# Reviewing a nanobody interface with a bacterial DUF2442 protein

The starting design was a 119-residue nanobody set against a bacterial DUF2442 domain-containing protein, across a site of strands, loops and helices.

Target sequence: MIKIIQAETIGQHQLRLVFSDGTQGTYDFGKIIARNTVLTQALNDPVFFNAHFIELGALCWKNGLEFSPTALHRELQDMGKLTETQKAA

Starting nanobody: QWQLVESGGGLVQAGGSLRLSCTASGFTFSDYNMGWYRQTAGNEREWVAFIFRSGRTFYADSVKGRFTISRDNAKNTVYLQMNSLKPEDTAVYYCAAYDPSSLDAVLYWGQGTPVTVSS

Backbone model:
């Protein structure tokens, strides 16, 4: 099962995600945030956005927001944005 | 056939306590993050507390030390123990459920239970 092992803020609404299968990619949360739901409104605050954490291999925020590692991995793969971590490290 | 049913709201004097309950059905409760939001007239719903499927809890600054969230997965129920209530806590309290398997970032809501804290 794919897990996120590291998440790093690298830009406005952008996280570099490292996955347990040896891949990585930059995920832009701009589209999700543009939905302007109760959960995503908090992500407009850069202090809150930067306070992400990993729980059970998933990307989380304190307000209950959680994203499946497999869903994030699949979306990056479909966009052609996954690269191998060992080369980049 | 999702359902979230809140109970336990009511009228209480400042300094008092209430315990809210929310019973869920129609999904695998133990796989969901559960929480409480509240809403006053003319405002958007405000995050109060969340308990993750792992059991980890988080609170808004305005309620830390006064409110405690817990869950009983065997009863499909999430609780909010509200102590040292203030008039500012007056709101409709909504149970919220979050399915972490999707990217839609949408909460499922209960009907709300009103809480009035009189001075």
């Amino acid at each position: 099962m794919i897990k996120i092992i590291q998440a790093e803020t690298i830009g406005q609404h952008q996280l570099r995600l490292v996955f347990s299968d040896g891949t990585q990619g930059t995920y832009d949360f701009g589209k999700i945030i543009a939905r302007n739901t109760v959960l995503t409104q908090a992500l407009n605050d850069p202090v809150f956005f930067n306070a992400h954490f990993i729980e059970l291999g998933a990307l989380c925020w304190k307000n209950g927001l959680e994203f499946s590692p497999t869903a994030l991995h699949r979306e990056l793969q479909d966009m052609g944005k996954l690269t191998e971590t060992q080369k980049a490290a | 056939q999702w359902q979230l049913v809140e109970s336990g709201g009511g009228l209480v004097q400042a300094g008092g306590s209430l315990r809210l309950s929310c019973t869920a059905s129609g999904f695998t409760f133990s796989d969901y993050n559960m929480g409480w939001y509240r809403q006053t007239a003319g405002n958007e719903r405000e995050w109060v507390a969340f308990i993750f499927r792992s059991g980890r809890t988080f609170y808004a600054d305005s309620v830390k030390g006064r409110f405690t969230i817990s869950r009983d997965n065997a009863k499909n129920t999430v609780y909010l123990q509200m102590n040292s209530l203030k008039p500012e806590d007056t709101a409709v309290y909504y149970c919220a459920a979050y399915d972490p398997s999707s990217l839609d970032a949408v909460l499922y809501w209960g009907q709300g239970t009103p809480v009035t804290v009189s001075s």

In CDR2, F50, F52 and F58 lay against a patch formed by target F53, C60 and K62 to G64, while R53 and R56 made salt bridges with target E66 and E55, respectively. In CDR3, Y98 covered target L39, L65 and E66, and L103 met target F67, A71 and L72. CDR1 contributed hydrogen bonds through N33, and framework residues Y37, W47 and W109 added packing.

Numbering is sequential along each chain rather than by an antibody scheme, and residues belong to the binder unless marked as the target's. All structures and effects on binding were computed, not measured.

## 1. Position 52

Following a change of F to Y at position 52, the nanobody was predicted to bind less tightly than the start, which remained the baseline. The tyrosine gained hydrogen bonds to the backbone of target W61 and G64 but lost its packing against target F53. The new bonds may not have repaid that loss and the cost of burying a hydroxyl.

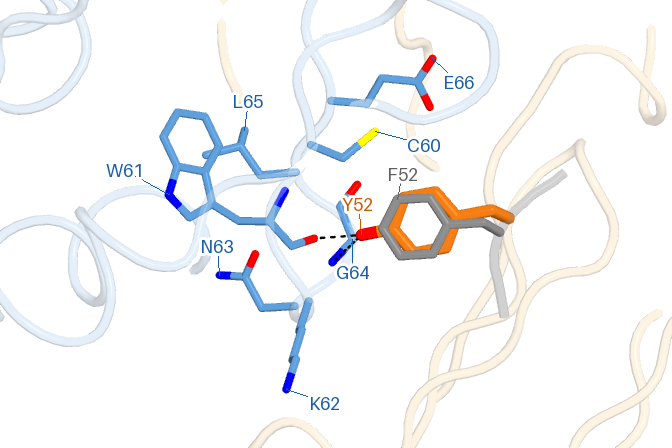
F to Y at position 52 near target C60, W61 and G64, with the old side chain gray, the new one orange and target residues blue. The close-ups each come from a single predicted structure, whose polar contacts are dashed; only those that persist from model to model count as bonds in the text.

## 2. Position 50

Changing F to T at position 50 raised predicted affinity above the baseline. The phenylalanine had rested on target N63 and G64, whereas threonine touched target N63 and hydrogen-bonded to its backbone. A small hydroxyl side chain appeared to suit this polar loop better than a ring. This design became the baseline.

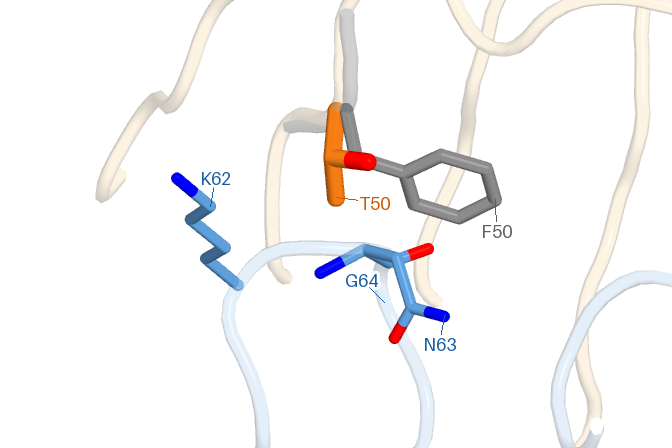
F to T at position 50, beside target K62, N63 and G64.

## 3. Positions 52 and 103

Carrying F to Y at position 52 and L to I at position 103, the binder was greatly impaired in modelled binding, and neither change was kept. This time Y52 retained target F53. The isoleucine, which branches nearer the backbone, traded target A71 for target Y27 and E75, and A105 lost its backbone hydrogen bond to target T37. CDR3 may have been seated less well, adding to any cost of the tyrosine.

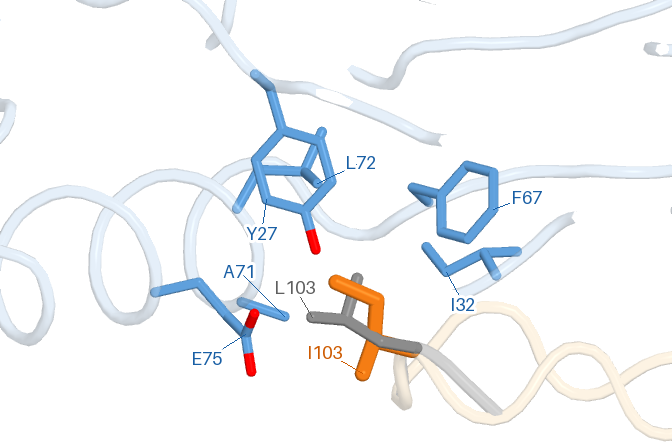
L to I at position 103, among target Y27, F67, A71, L72 and E75.

## 4. Positions 50 and 100

The binder was altered by T to F at position 50 and P to K at position 100. Its predicted grip loosened, and the baseline stood. F50 gave up threonine's hydrogen bond to target N63, although Y37 gained one there. K100 only grazed target E66 and S68, where proline had supplied packing and a backbone hydrogen bond. Either loss could have mattered.

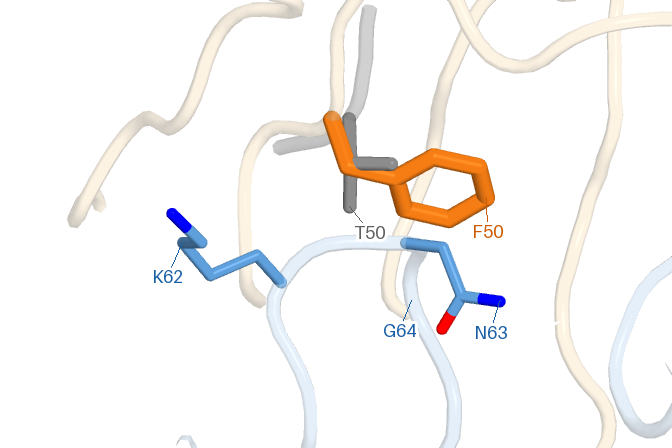
T to F at position 50, beside target K62, N63 and G64.

## 5. Positions 32 and 98

With Y to L at position 32 and Y to I at position 98, the design was expected to bind more tightly, and it became the baseline. Position 32 had no steady contact in either form. I98 kept target L39 and reached target G64, giving up target L65 and E66, while F52 gained target K62. A compact hydrophobic side chain may have let the surfaces settle together better, but neither change was tested alone.

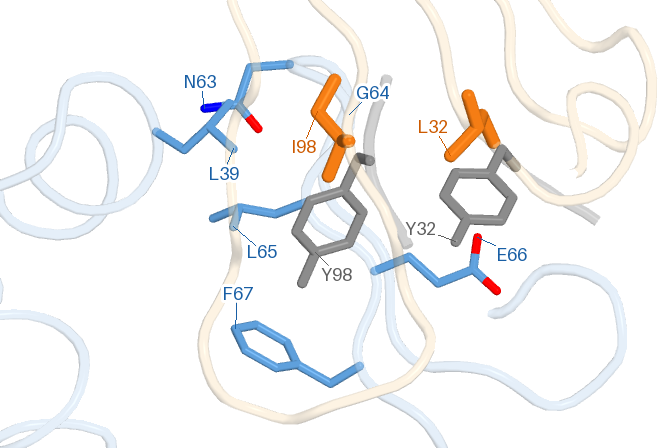
Y to I at position 98 and Y to L at position 32, with target L39, G64, L65 and E66.

## 6. Positions 50 and 103

Against the baseline, T to F at position 50 with L to Y at position 103 sharply lowered computed affinity, and both were dropped. F50 lost the hydrogen bonds that threonine by then made to the backbone of target K62 and N63. Y103 kept only target A71, losing target R35, F67 and L72. Both rings were plausibly too bulky for their sites.

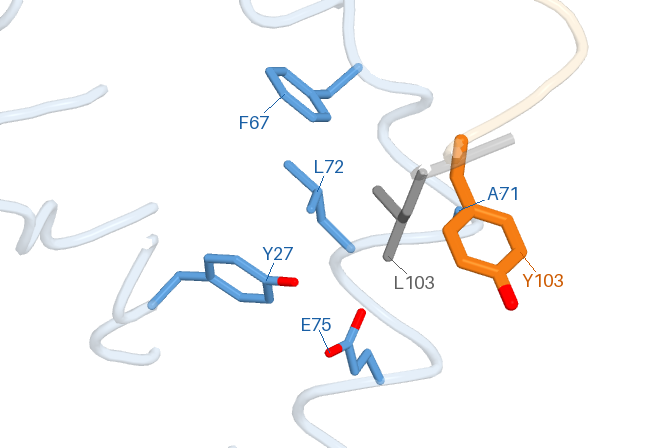
L to Y at position 103, near target F67, A71 and L72.

## 7. Positions 54 and 104

Carrying S to R at position 54 and D to Q at position 104, the binder was essentially unchanged in predicted binding, so the baseline stayed. R54 still touched target L56 but lacked serine's hydrogen bond to target E55. Q104 gave up a salt bridge to target R35. These polar contacts may have been worth little, or the changes may have offset each other.

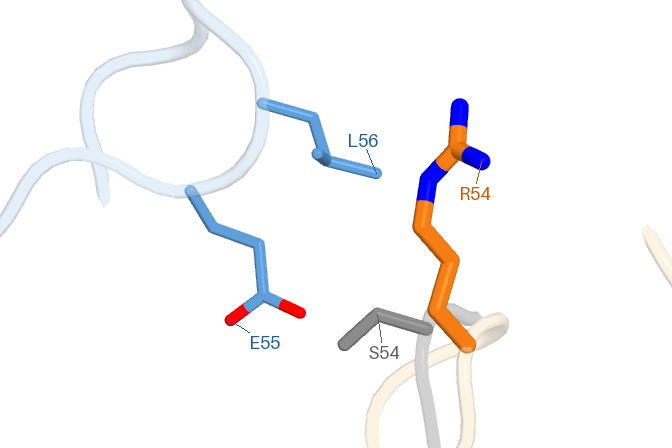
S to R at position 54, beside target E55 and L56.

## 8. Positions 54 and 104

This design introduced S to I at position 54 and D to W at position 104. Its modelled grip weakened, and it was set aside. Packing alone replaced the hydrogen bond to target E55 and the salt bridge to target R35, and L103 lost target F67. Since design 7 had tolerated losing the same polar bonds, the likelier cost was hydrophobic bulk beside charged residues, or the disturbance of L103.

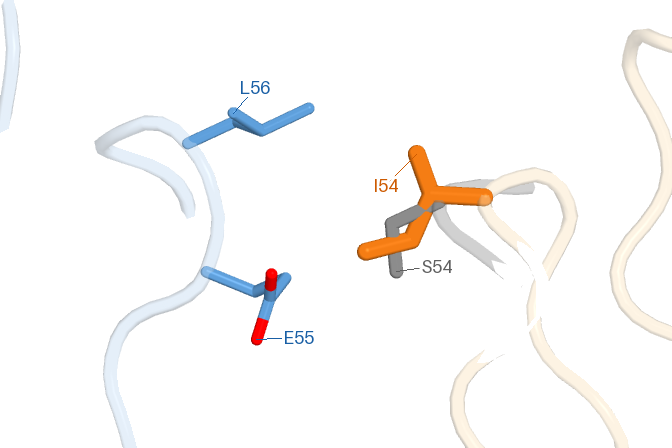
S to I at position 54, beside target E55 and L56.

## 9. Position 100

Following P to Q at position 100, the nanobody was predicted to bind about as tightly as the baseline, which was retained. Glutamine lay against target E66 as proline had, suggesting that the proline ring was not essential.

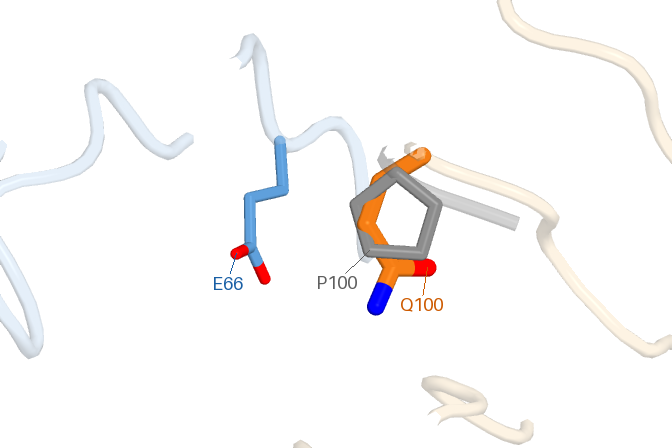
P to Q at position 100, next to target E66.

## 10. Positions 100 and 102

Together, P to G at position 100 and S to G at position 102 raised computed affinity, and both were carried forward. Proline had touched target E66, and serine had made no steady contact. Both glycines formed backbone-to-backbone hydrogen bonds with target S68. Elsewhere, R53 gained target L56 and D104 lost its salt bridge to target R35. Glycine's small size and conformational freedom probably let the loop approach more closely, though the credit belonged to the pair.

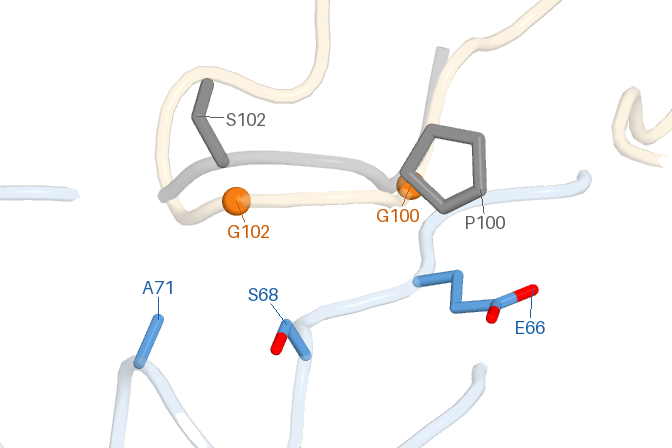
P to G at position 100 and S to G at position 102, with target E66, S68 and A71.

## 11. Positions 33 and 105

With N to K at position 33 and A to Q at position 105, the binder was impaired in predicted binding, and the baseline held. K33 exchanged hydrogen bonds to target G64 and E66 for packing and a salt bridge. Q105 bonded to the backbone of those same residues, where alanine had only brushed the surface. However, F52, R53 and S54 each lost some packing, and binder K64 came near the like-charged target K62. These costs may have outweighed the gains.

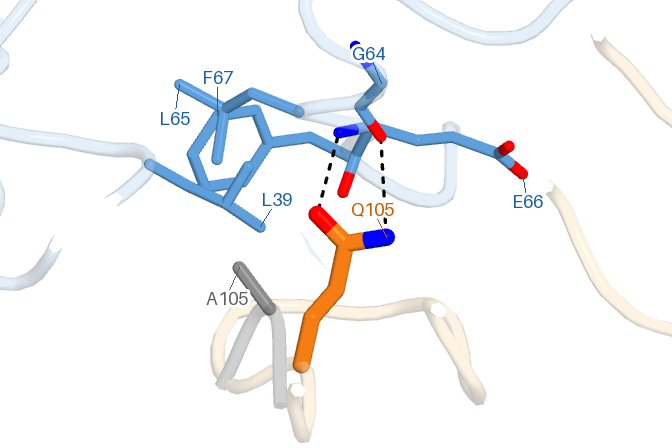
A to Q at position 105, near target L39, G64, L65 and E66.

## 12. Position 103

The only change was L to Q at position 103. It loosened the computed grip and was not kept. Leucine had nestled among target F67, A71, L72 and E75, whereas glutamine scarcely reached target A71. The loop's backbone hydrogen bonds to target S68 and R35 also disappeared, although D104 regained its salt bridge. Leucine's fit in this largely hydrophobic pocket seemed to anchor the surrounding loop.

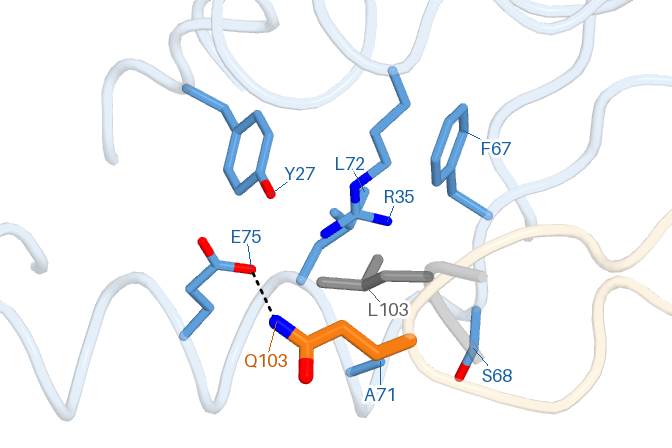
L to Q at position 103, among target R35, F67, S68, A71 and L72.

## 13. Position 50

After T to F at position 50, the design was expected to bind less tightly than the baseline, so threonine stayed. The ring again rested on target N63 and G64, at the expense of hydrogen bonds to the backbone of target K62 and N63. This reversal supported the reading of design 2, now with a different CDR3.

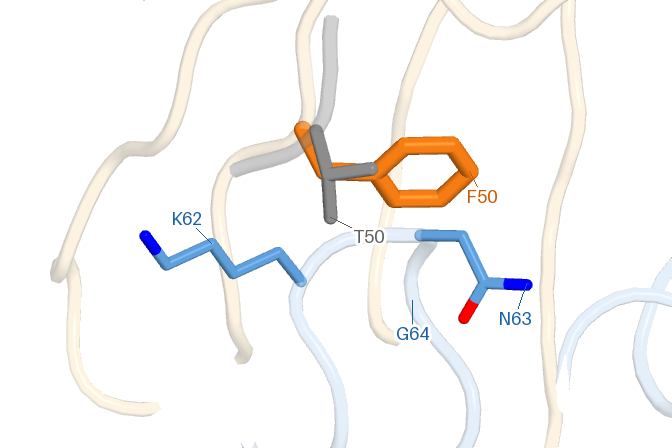
T to F at position 50, alongside target K62, N63 and G64.

## 14. Positions 56 and 58

Combining R to T at position 56 with F to L at position 58 greatly lowered predicted affinity, and the baseline stood. R56 had formed a salt bridge with target E55, F58 had touched target K62, and both had leaned on target F53. The variant could not be placed reliably, so losing those contacts was only a possible explanation.

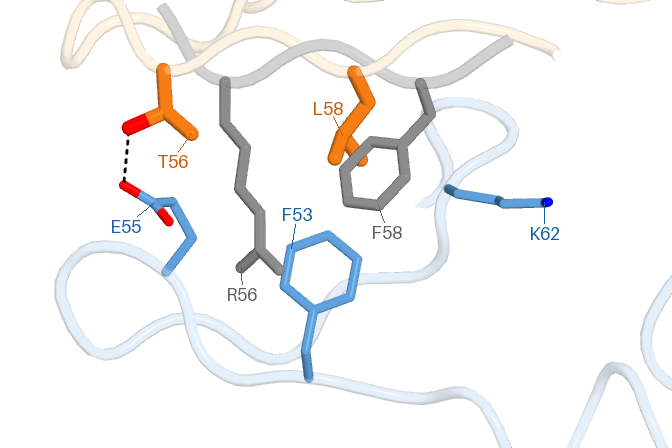
F to L at position 58 and R to T at position 56, with target F53, E55 and K62.

## 15. Positions 50 and 102

Carrying T to E at position 50 and G to I at position 102, the binder was severely impaired in modelled binding and was discarded. No dependable bound arrangement emerged. T50 and G102 had both hydrogen-bonded to the target's backbone, at close approaches that might not accommodate a charge or a branched side chain.

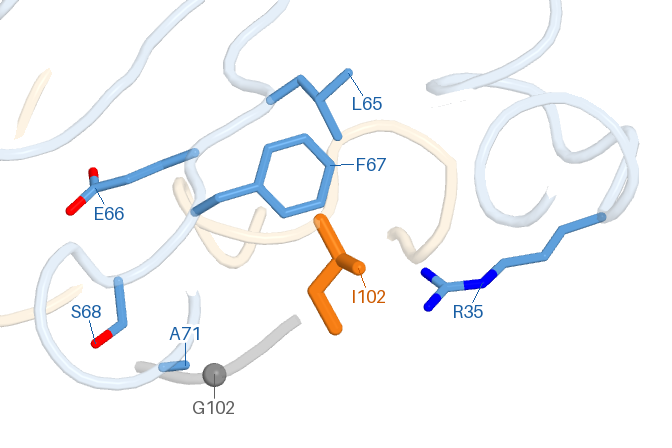
G to I at position 102, laid onto the earlier design's pose near target F67, S68 and A71.

## 16. Positions 52 and 103

The binder received F to L at position 52 and L to R at position 103. Its predicted grip was far looser, and neither change was retained. Its placement was too uncertain to read contacts from. Removing the ring beside target F53 and C60, or bringing a charge toward target F67 and L72, could each have been responsible.

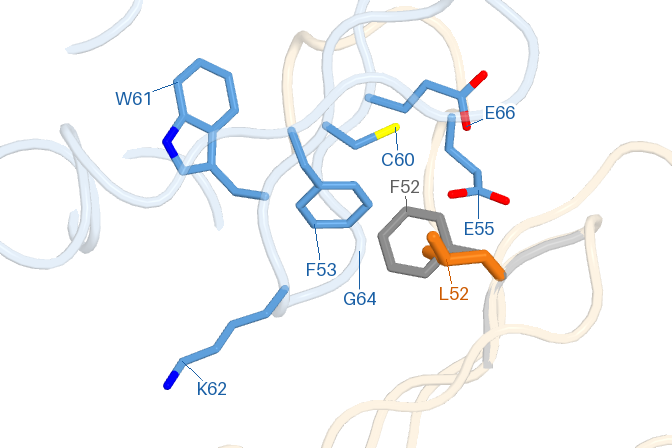
F to L at position 52, laid onto the earlier design's pose near target F53, C60, K62 and G64.

## 17. Positions 53 and 101

Following R to M at position 53 and S to T at position 101, the design was predicted to bind far less tightly, leaving the baseline in place. Methionine lost arginine's salt bridge to target E66 and its contact with target L56, while position 101 stayed peripheral. Hydrogen bonds from T50 to target N63 and G100 to target S68 also vanished. The missing charge was the likelier cause, though it was not isolated.

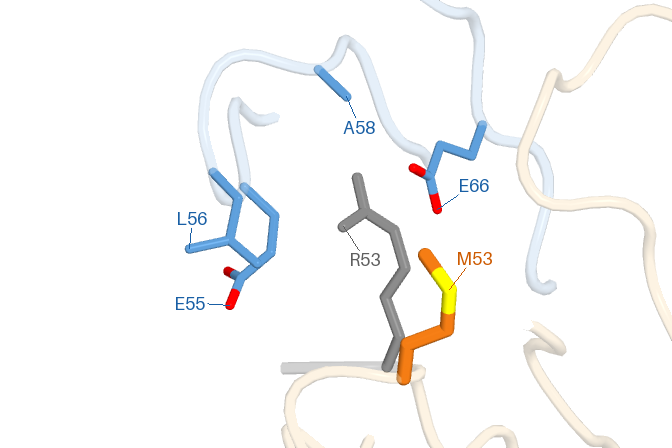
R to M at position 53, near target E55, L56, A58 and E66.

## 18. Positions 58 and 103

Relative to the baseline, F to E at position 58 with L to M at position 103 steeply lowered computed affinity, and both were rejected. E58 kept target K62 but lost target F53. M103 retained most of leucine's packing, yet the backbone bonds to target R35 were lost, as was the one from G102 to target S68. Lost aromatic packing and a shifted loop may both have contributed.

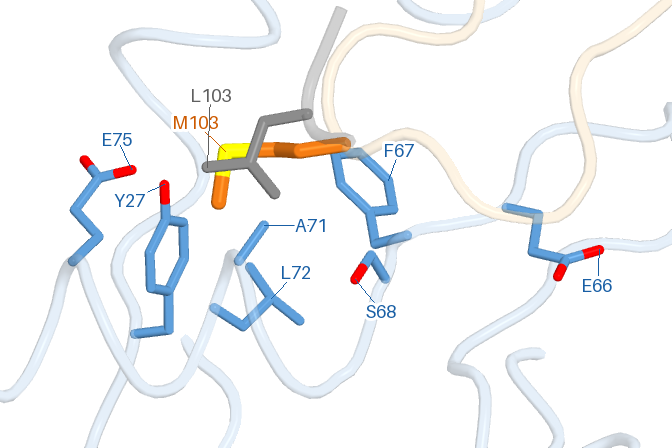
L to M at position 103, among target F67, S68, A71, L72 and E75.

## The final design and what the target favors

Design 10 was the best overall, with far better predicted binding than the start and a confidently modelled interface. It carried Y to L at position 32, F to T at position 50, Y to I at position 98, P to G at position 100 and S to G at position 102.

Final nanobody: QWQLVESGGGLVQAGGSLRLSCTASGFTFSDLNMGWYRQTAGNEREWVATIFRSGRTFYADSVKGRFTISRDNAKNTVYLQMNSLKPEDTAVYYCAAIDGSGLDAVLYWGQGTPVTVSS

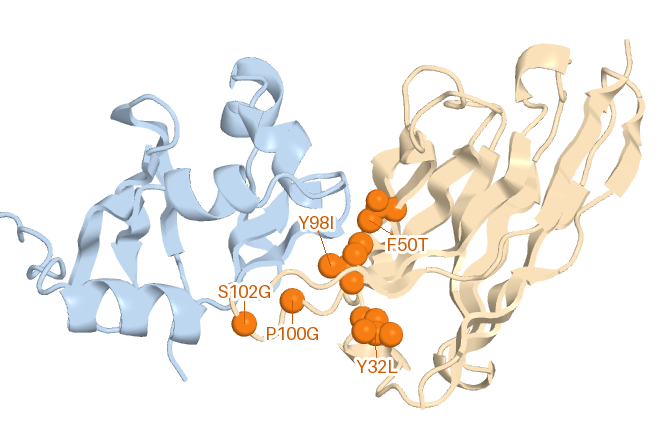
The whole final complex, with the target pale blue, the binder pale orange and side chains that differ from the start as orange spheres.

On the evidence of single changes, the predictions favored a small hydrogen-bonding threonine over phenylalanine at position 50, against the backbone of target K62 and N63. They preferred phenylalanine to tyrosine at 52, beside target F53 and C60, and leucine to glutamine at 103, against target F67, A71 and L72.

Paired changes pointed, less specifically, to arginines at 53 and 56 facing target E66 and E55, an aromatic ring at 58, a compact hydrophobic residue at 98, and glycines at 100 and 102 alongside target S68. They also favored keeping N33 and a small residue at 105. Positions 54 and 104 tolerated a polar pair of replacements better than a hydrophobic pair.

The predictions disfavored bulk at 50, loss of the CDR2 arginines, and every design that replaced F52 or L103. Extra hydrogen bonds or salt bridges were no guarantee of better predicted binding when existing packing was lost.